# Recognition of a Wickerhamomyces CoA-binding domain by a helical minibinder

An arginine projects from a helix at the binding site of this CoA-binding domain-containing protein from Wickerhamomyces. The site also includes proline-bearing loops and a stretch with acidic residues. Its partner here was a 63-residue minibinder.

Target sequence: MSQNPAQFFSKTRQYLVVGASSNPIKFGFRVLHWYCRHSLPVIPINPSSREIHDIQTSDNVHDAWNRIVKSGVNYDGLSISFITPPNVTRDVLQSIKNDDTQLSEKIKGVWFQPGSYDSKVLQLAQELGIGSVLAYGDCILVEGESLLREASDEEAAAKF

Starting binder: DIYDLIEEIIKEAFRYGKKIKNEEDKEEFFKELSKLMFEDGDEEEDLERAKNLLKLAKRLAKQ

Structure prediction before any mutation:
Amino acid sequence: MSQNPAQFFSKTRQYLVVGASSNPIKFGFRVLHWYCRHSLPVIPINPSSREIHDIQTSDNVHDAWNRIVKSGVNYDGLSISFITPPNVTRDVLQSIKNDDTQLSEKIKGVWFQPGSYDSKVLQLAQELGIGSVLAYGDCILVEGESLLREASDEEAAAKF
Amino acid sequence: DIYDLIEEIIKEAFRYGKKIKNEEDKEEFFKELSKLMFEDGDEEEDLERAKNLLKLAKRLAKQ
């Protein structure tokens, strides 16, 4: 499934949370908070709110991408956490595949929280050529810090 | 606060759940865990569900 899960993280990566929530009980809030706690650049995707956790939201991944492009910051790509039912996850991935080849080429990682994927979702991730796919059995609240440290160690080692 | 407590219990339940050896039990456990992540509940319901999932995960992981 995932061939190199630490590659979900990179020092030059922009992160998105699809299914971000303003409700502190929901995992969409807890996952967004995790990114904030680790000082990772994150955009919450939520069409129903303008701001979550003091961060401006975007309505969808395409709008977030346009915002990133306009910012002029040169990120090496996107890594996206999904906390959405499988049909919503599928629709998001399908829209990326259909709508913008530049965007699809920038997606370096996807993290499907438990319950956010099915076989069709995994097939779409493969068709998009996404190099780091974390799925069933992996939760960023549990595994994220160790993978973040592993990614940082790998980048430090690569400089020598 | 109550949200941080629920999160910590779920993280622990997740760690034990990964240790479940029986694949049907493991799949059912994570299905139930995902319902807590997506379905609406109030604080008391979610805390009780999280506690029950942790107890179940510990029991299944010992087998």

Nothing here was measured; all structures and effects on binding were computed. Each design was made from, and compared with, the best one so far, called the parent. Changes were always in the binder.

Design 1. Aspartate 46, which lay in the third helix against target Ile25, was changed to serine. Versus the parent, this design was predicted to bind far better, and it became the new parent. Ser46 only grazed Ile25, while binder Leu33 reached target Pro114 and binder Glu39 formed a backbone hydrogen bond with target Lys26. Removing a charge from beside a hydrophobic side chain may have eased the fit.

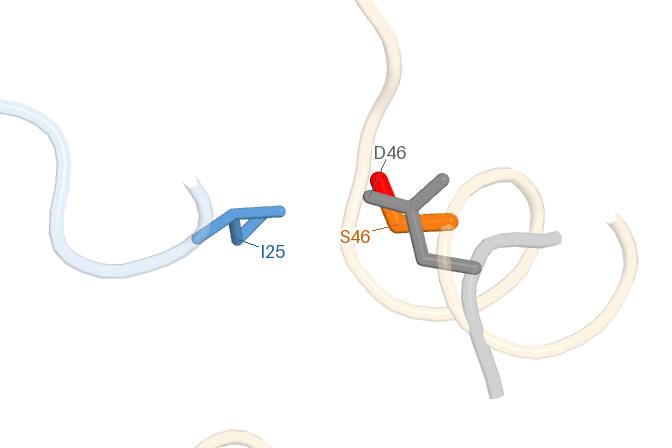
Aspartate 46 to serine beside Ile25, with the old side chain gray, the new one orange and the target blue. In every panel, a dashed line is a polar contact in that particular model; a bond that most other predictions lack is treated as absent in the text.

Design 2. Serine 34, in the second helix and in faint contact with target Gly115, was changed to threonine. With this change, the modelled binder gripped the target worse. Thr34 pressed closer to Gly115, but the Leu33 and Glu39 contacts just gained were lost. The extra methyl group may have nudged the helix aside.

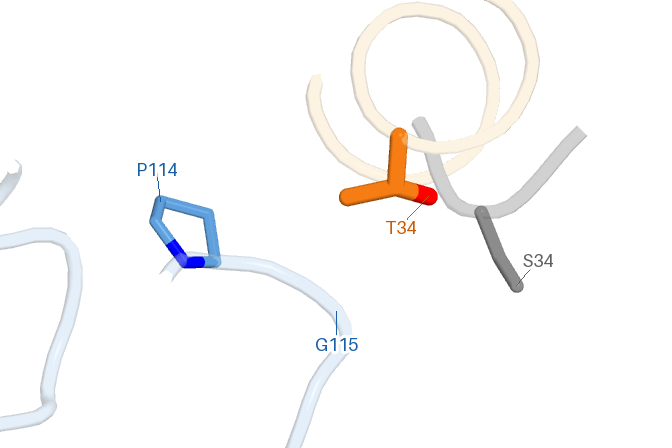
Serine 34 to threonine, near target Pro114 and Gly115.

Design 3. Aspartate 4, a first-helix residue that formed a salt bridge with target Arg30, was changed to methionine. Relative to the parent, predicted binding was worse. Met4 hardly reached the arginine, and binder Glu7 no longer packed against it. The loss of a complementary charge was the likely cause.

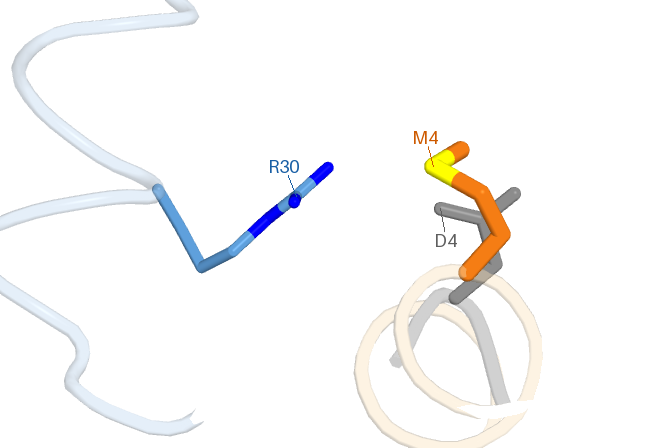
Aspartate 4 to methionine, with target Arg30.

Design 4. Tyrosine 3, which rested on target Pro24 and Ile25, was changed to lysine. After the change, the binder showed a large loss in computed affinity. Lys3 touched the same two residues, but a flexible, charged chain probably covered them less well than a flat ring, and may have been repelled by target Arg30.

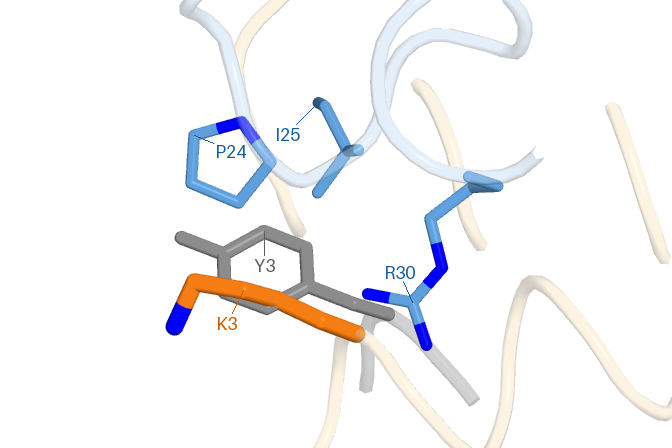
Tyrosine 3 to lysine, with target Pro24, Ile25 and Arg30.

Design 5. The same tyrosine 3, on target Pro24 and Ile25, was changed to phenylalanine. This design was predicted to bind worse than the parent. Phe3 kept both contacts and added a backbone hydrogen bond with target Arg30, so the contacts did not explain the loss. Together, the two replacements suggested that both ring and hydroxyl mattered.

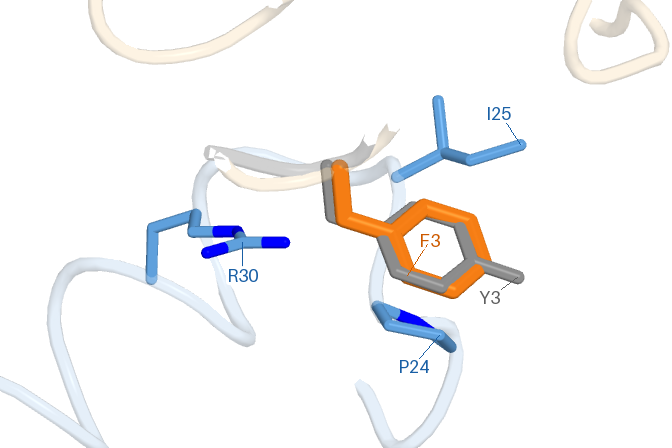
Tyrosine 3 to phenylalanine, with target Pro24, Ile25 and Arg30.

Design 6. Glutamate 43, packed against target Ile25 from the third helix, was changed to arginine. With arginine there, the modelled grip was weaker. Arg43 only brushed Ile25, and binder Leu33 and Glu39 lost their contacts. A positive charge may have been unwelcome near target Lys26.

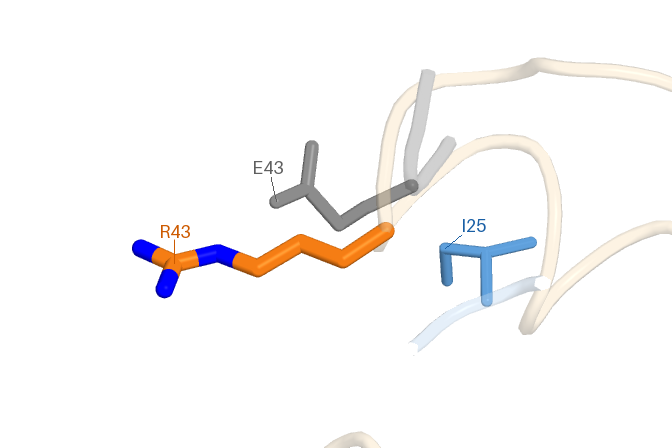
Glutamate 43 to arginine, beside target Ile25.

Design 7. Arginine 15 was changed to tryptophan, and phenylalanine 38 to methionine. The arginine had skimmed target Val142; the phenylalanine had covered target Ile83, Thr84, Pro85 and Gly115. Relative to the parent, the pair was expected to bind worse. Trp15 found no stable partner, while Met38 kept much of the ring's footprint but exchanged Pro85 for Ser116. Neither change could be blamed alone.

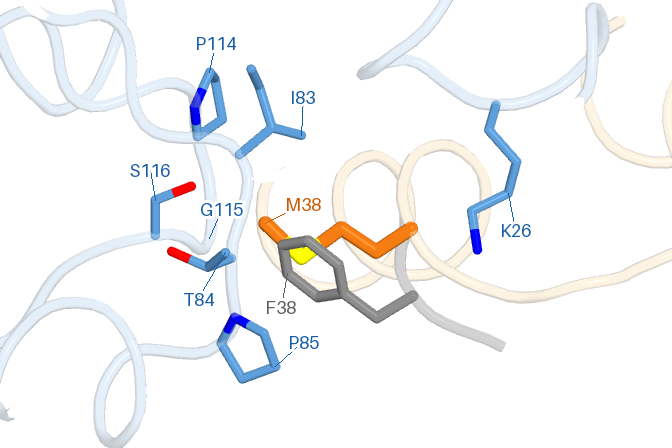
Phenylalanine 38 to methionine, among target residues including Ile83, Thr84, Pro85 and Gly115.

Design 8. Phenylalanine 14, which packed from the first helix onto target Phe27, Pro114 and Cys139, was changed to glutamate. Afterwards, computed affinity was about level with that of the parent, which was retained. The binder shifted, and Glu14 hydrogen-bonded to target Tyr117 and the backbone of Gly137. Binder Lys11 paired with target Glu143, while binder Tyr3 and Asp4 lost their partners. New polar contacts apparently offset the lost ones.

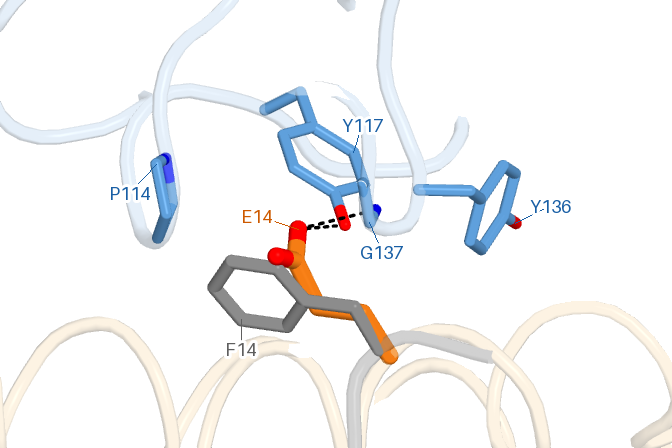
Phenylalanine 14 to glutamate, with target Pro114, Tyr117, Tyr136 and Gly137, and the old binder laid onto the new pose.

Design 9. Methionine 37, which lay in the second helix against target Phe27, was changed to arginine. Versus the parent, this design was predicted to bind far worse. The arginine made no lasting contact, and binder Phe14, Leu33 and Phe38 each lost a hydrophobic partner. A charged group probably could not settle on this nonpolar surface.

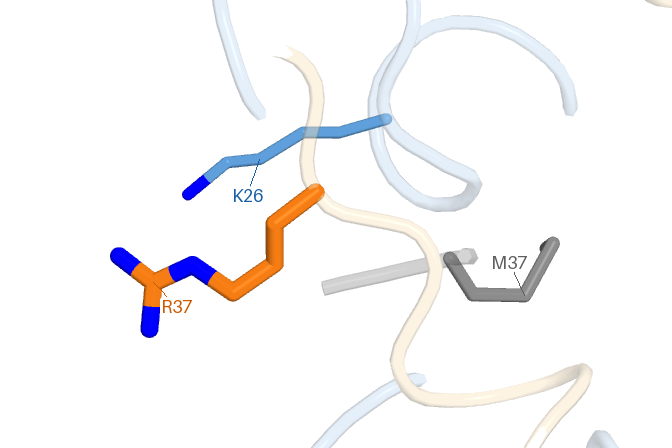
Methionine 37 to arginine, near target Lys26, with the old binder laid onto the new pose.

Design 10. Glutamate 7, which formed a salt bridge with target Arg30 and packed on both it and Leu141, was changed to aspartate. With this change, the modelled binder gripped the target far worse. Asp7 kept the bridge but missed Leu141, and binder Asp4 lost its own bridge to Arg30. Charge alone seemed insufficient without glutamate's extra methylene.

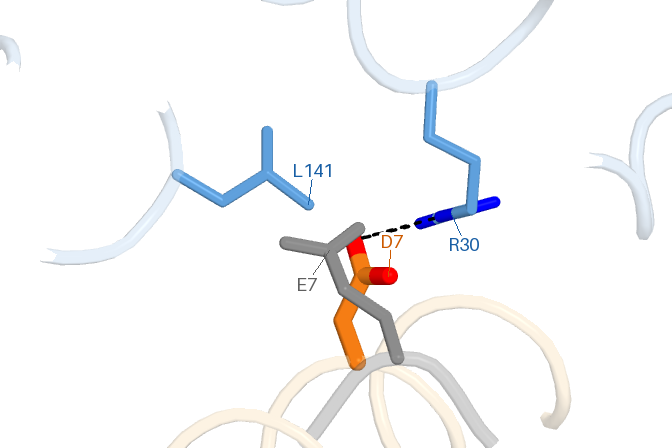
Glutamate 7 to aspartate, with target Arg30 and Leu141.

Design 11. Glutamate 7, the partner of target Arg30 and Leu141, was changed to lysine, and glutamate 43, on target Ile25, to glutamine. Relative to the parent, predicted binding was far worse. The binder could not be placed reliably, so no contacts could be read. Repulsion between Lys7 and Arg30 was plausible, although the two changes were not separated.

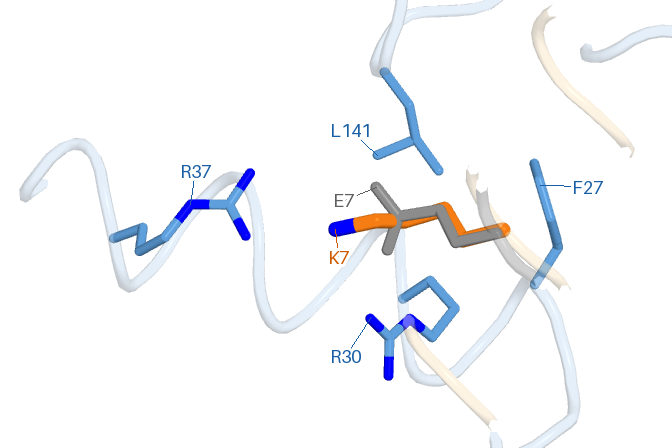
Glutamate 7 to lysine, laid onto the earlier pose, with target Phe27, Arg30, Arg37 and Leu141.

Design 12. Methionine 37, on target Phe27, was changed to isoleucine. After the change, the binder showed a gain in computed affinity and became the parent. Ile37 touched both Phe27 and Pro114, and binder Ser34 hydrogen-bonded to the backbone of target Gly115. A compact, branched hydrocarbon probably fitted the nonpolar patch more snugly than methionine or arginine.

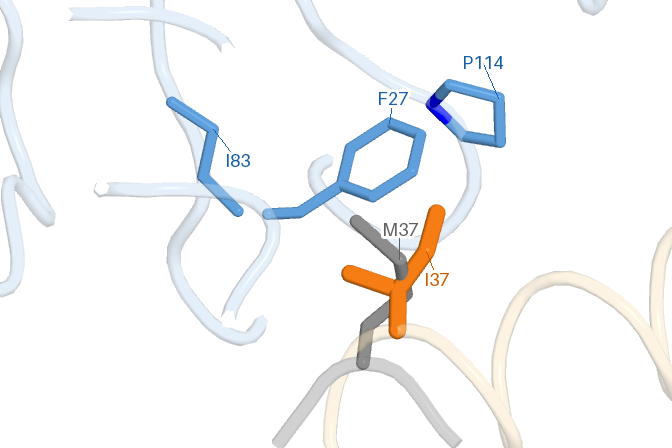
Methionine 37 to isoleucine, with target Phe27, Ile83 and Pro114.

Design 13. Lysine 18 was changed to methionine, and serine 34 to aspartate. The lysine had formed salt bridges with target Asp138 and Glu143; the serine had bonded to the target's Gly115 backbone. This design was predicted to bind far worse than the parent. Met18 merely rested on Gly137, and Asp34 made only glancing contact with Pro114 and Gly115. Losing either the bridges or the hydrogen bond could have been responsible.

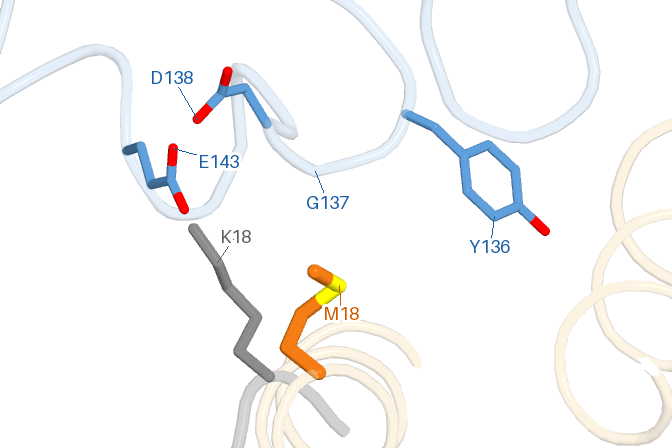
Lysine 18 to methionine, with target Tyr136, Gly137, Asp138 and Glu143.

Design 14. Leucine 33, on target Pro114, was changed to isoleucine, and serine 34, bonded to target Gly115, to threonine. With both changes, the modelled grip was stronger, and this design became the parent. Ile33 stayed on Pro114, Thr34 gave up the hydrogen bond, and binder Arg15 settled on target Val142. The contacts offered no clear explanation. Threonine alone had been unfavorable in an earlier parent, so its effect may have depended on its neighbors.

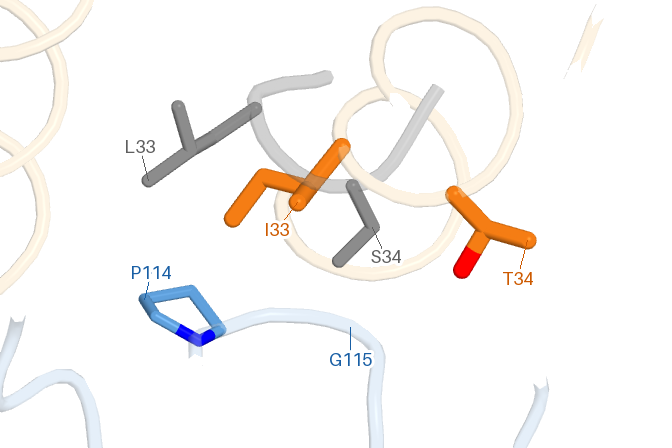
Leucine 33 to isoleucine and serine 34 to threonine, with target Pro114 and Gly115.

Design 15. Glutamate 7, still against target Arg30 and Leu141, was changed to asparagine. Relative to the parent, the design was expected to bind far worse. Asn7 touched Arg30 but had neither the salt bridge nor the Leu141 contact. Taken with the aspartate result, this suggested a need for length, and probably for charge too.

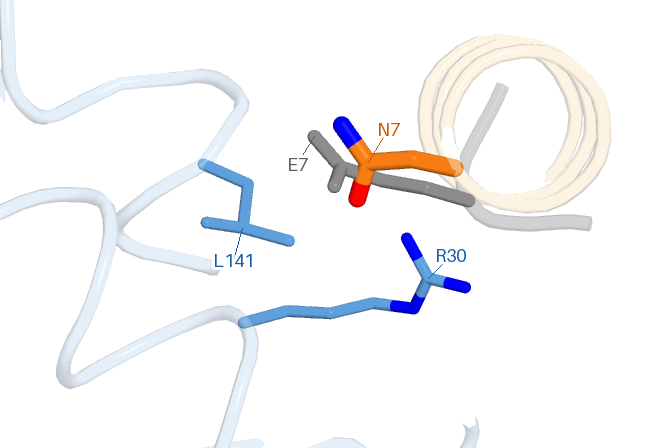
Glutamate 7 to asparagine, with target Arg30 and Leu141.

Design 16. Phenylalanine 38, spread over target Ile83, Thr84, Pro85 and Gly115, was changed to valine. Computed affinity afterwards roughly matched that of the parent, which was retained. Val38 touched only Pro85, but binder Ile33 reached Gly115, and binder Thr34 packed on Pro85 and bonded to the Gly115 backbone. These neighbors apparently made up for the missing ring.

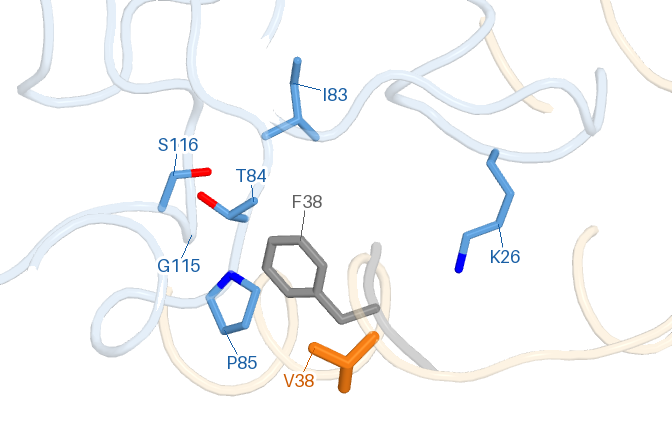
Phenylalanine 38 to valine, among target residues including Ile83, Thr84, Pro85 and Gly115.

Design 17. Threonine 34, in light contact with target Gly115, was changed to glutamine. Versus the parent, this design was predicted to bind better, and it was kept. Gln34 packed on Gly115 and hydrogen-bonded to its backbone, although binder Asp40 lost its salt bridge with target Lys26. The longer, neutral side chain probably reached the exposed backbone more comfortably.

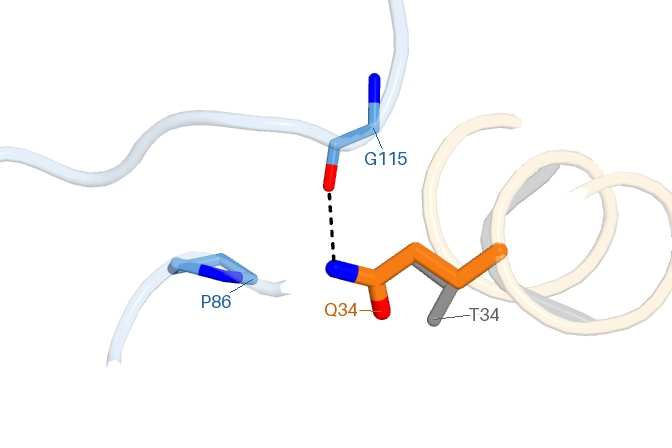
Threonine 34 to glutamine, with target Pro86 and Gly115.

Design 17 was the best overall, with a confidently modelled interface and far better predicted binding than the starting binder. It differed from the start at Ile33, Gln34, Ile37 and Ser46.

Final binder: DIYDLIEEIIKEAFRYGKKIKNEEDKEEFFKEIQKLIFEDGDEEESLERAKNLLKLAKRLAKQ

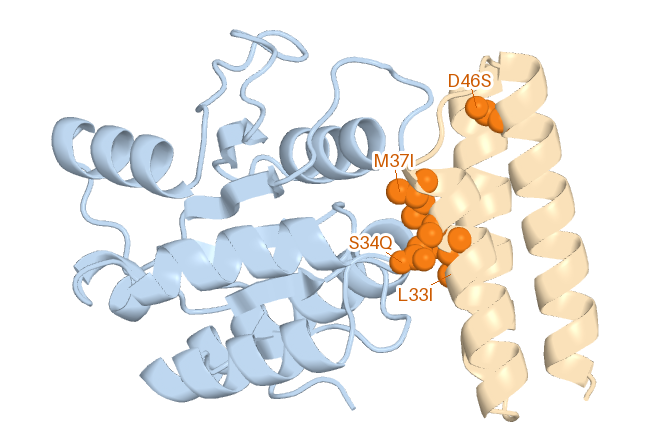
The final complex, with the target pale blue, the binder pale orange and the side chains that differ from the start as orange spheres.

On the binder's first helix, the predictions favored Asp4 and especially Glu7 facing target Arg30, with Glu7 long enough to reach Leu141, and Tyr3 over target Pro24 and Ile25. Binder Lys18 complemented target Asp138 and Glu143, though it was never tested alone. On the second helix, they favored hydrophobic Ile37 at target Phe27 and neutral, hydrogen-bonding Gln34 at Gly115, with Ile33 on Pro114 supported only as part of a pair. Near target Ile25, they favored small, uncharged Ser46 and retention of Glu43. Binder Phe14 and Phe38 made broad contacts, but tolerated glutamate and valine respectively as the interface adjusted. The predictions argued against shortening Glu7, removing either acid that faced Arg30, and placing positive charges at binder positions 3, 37 or 43.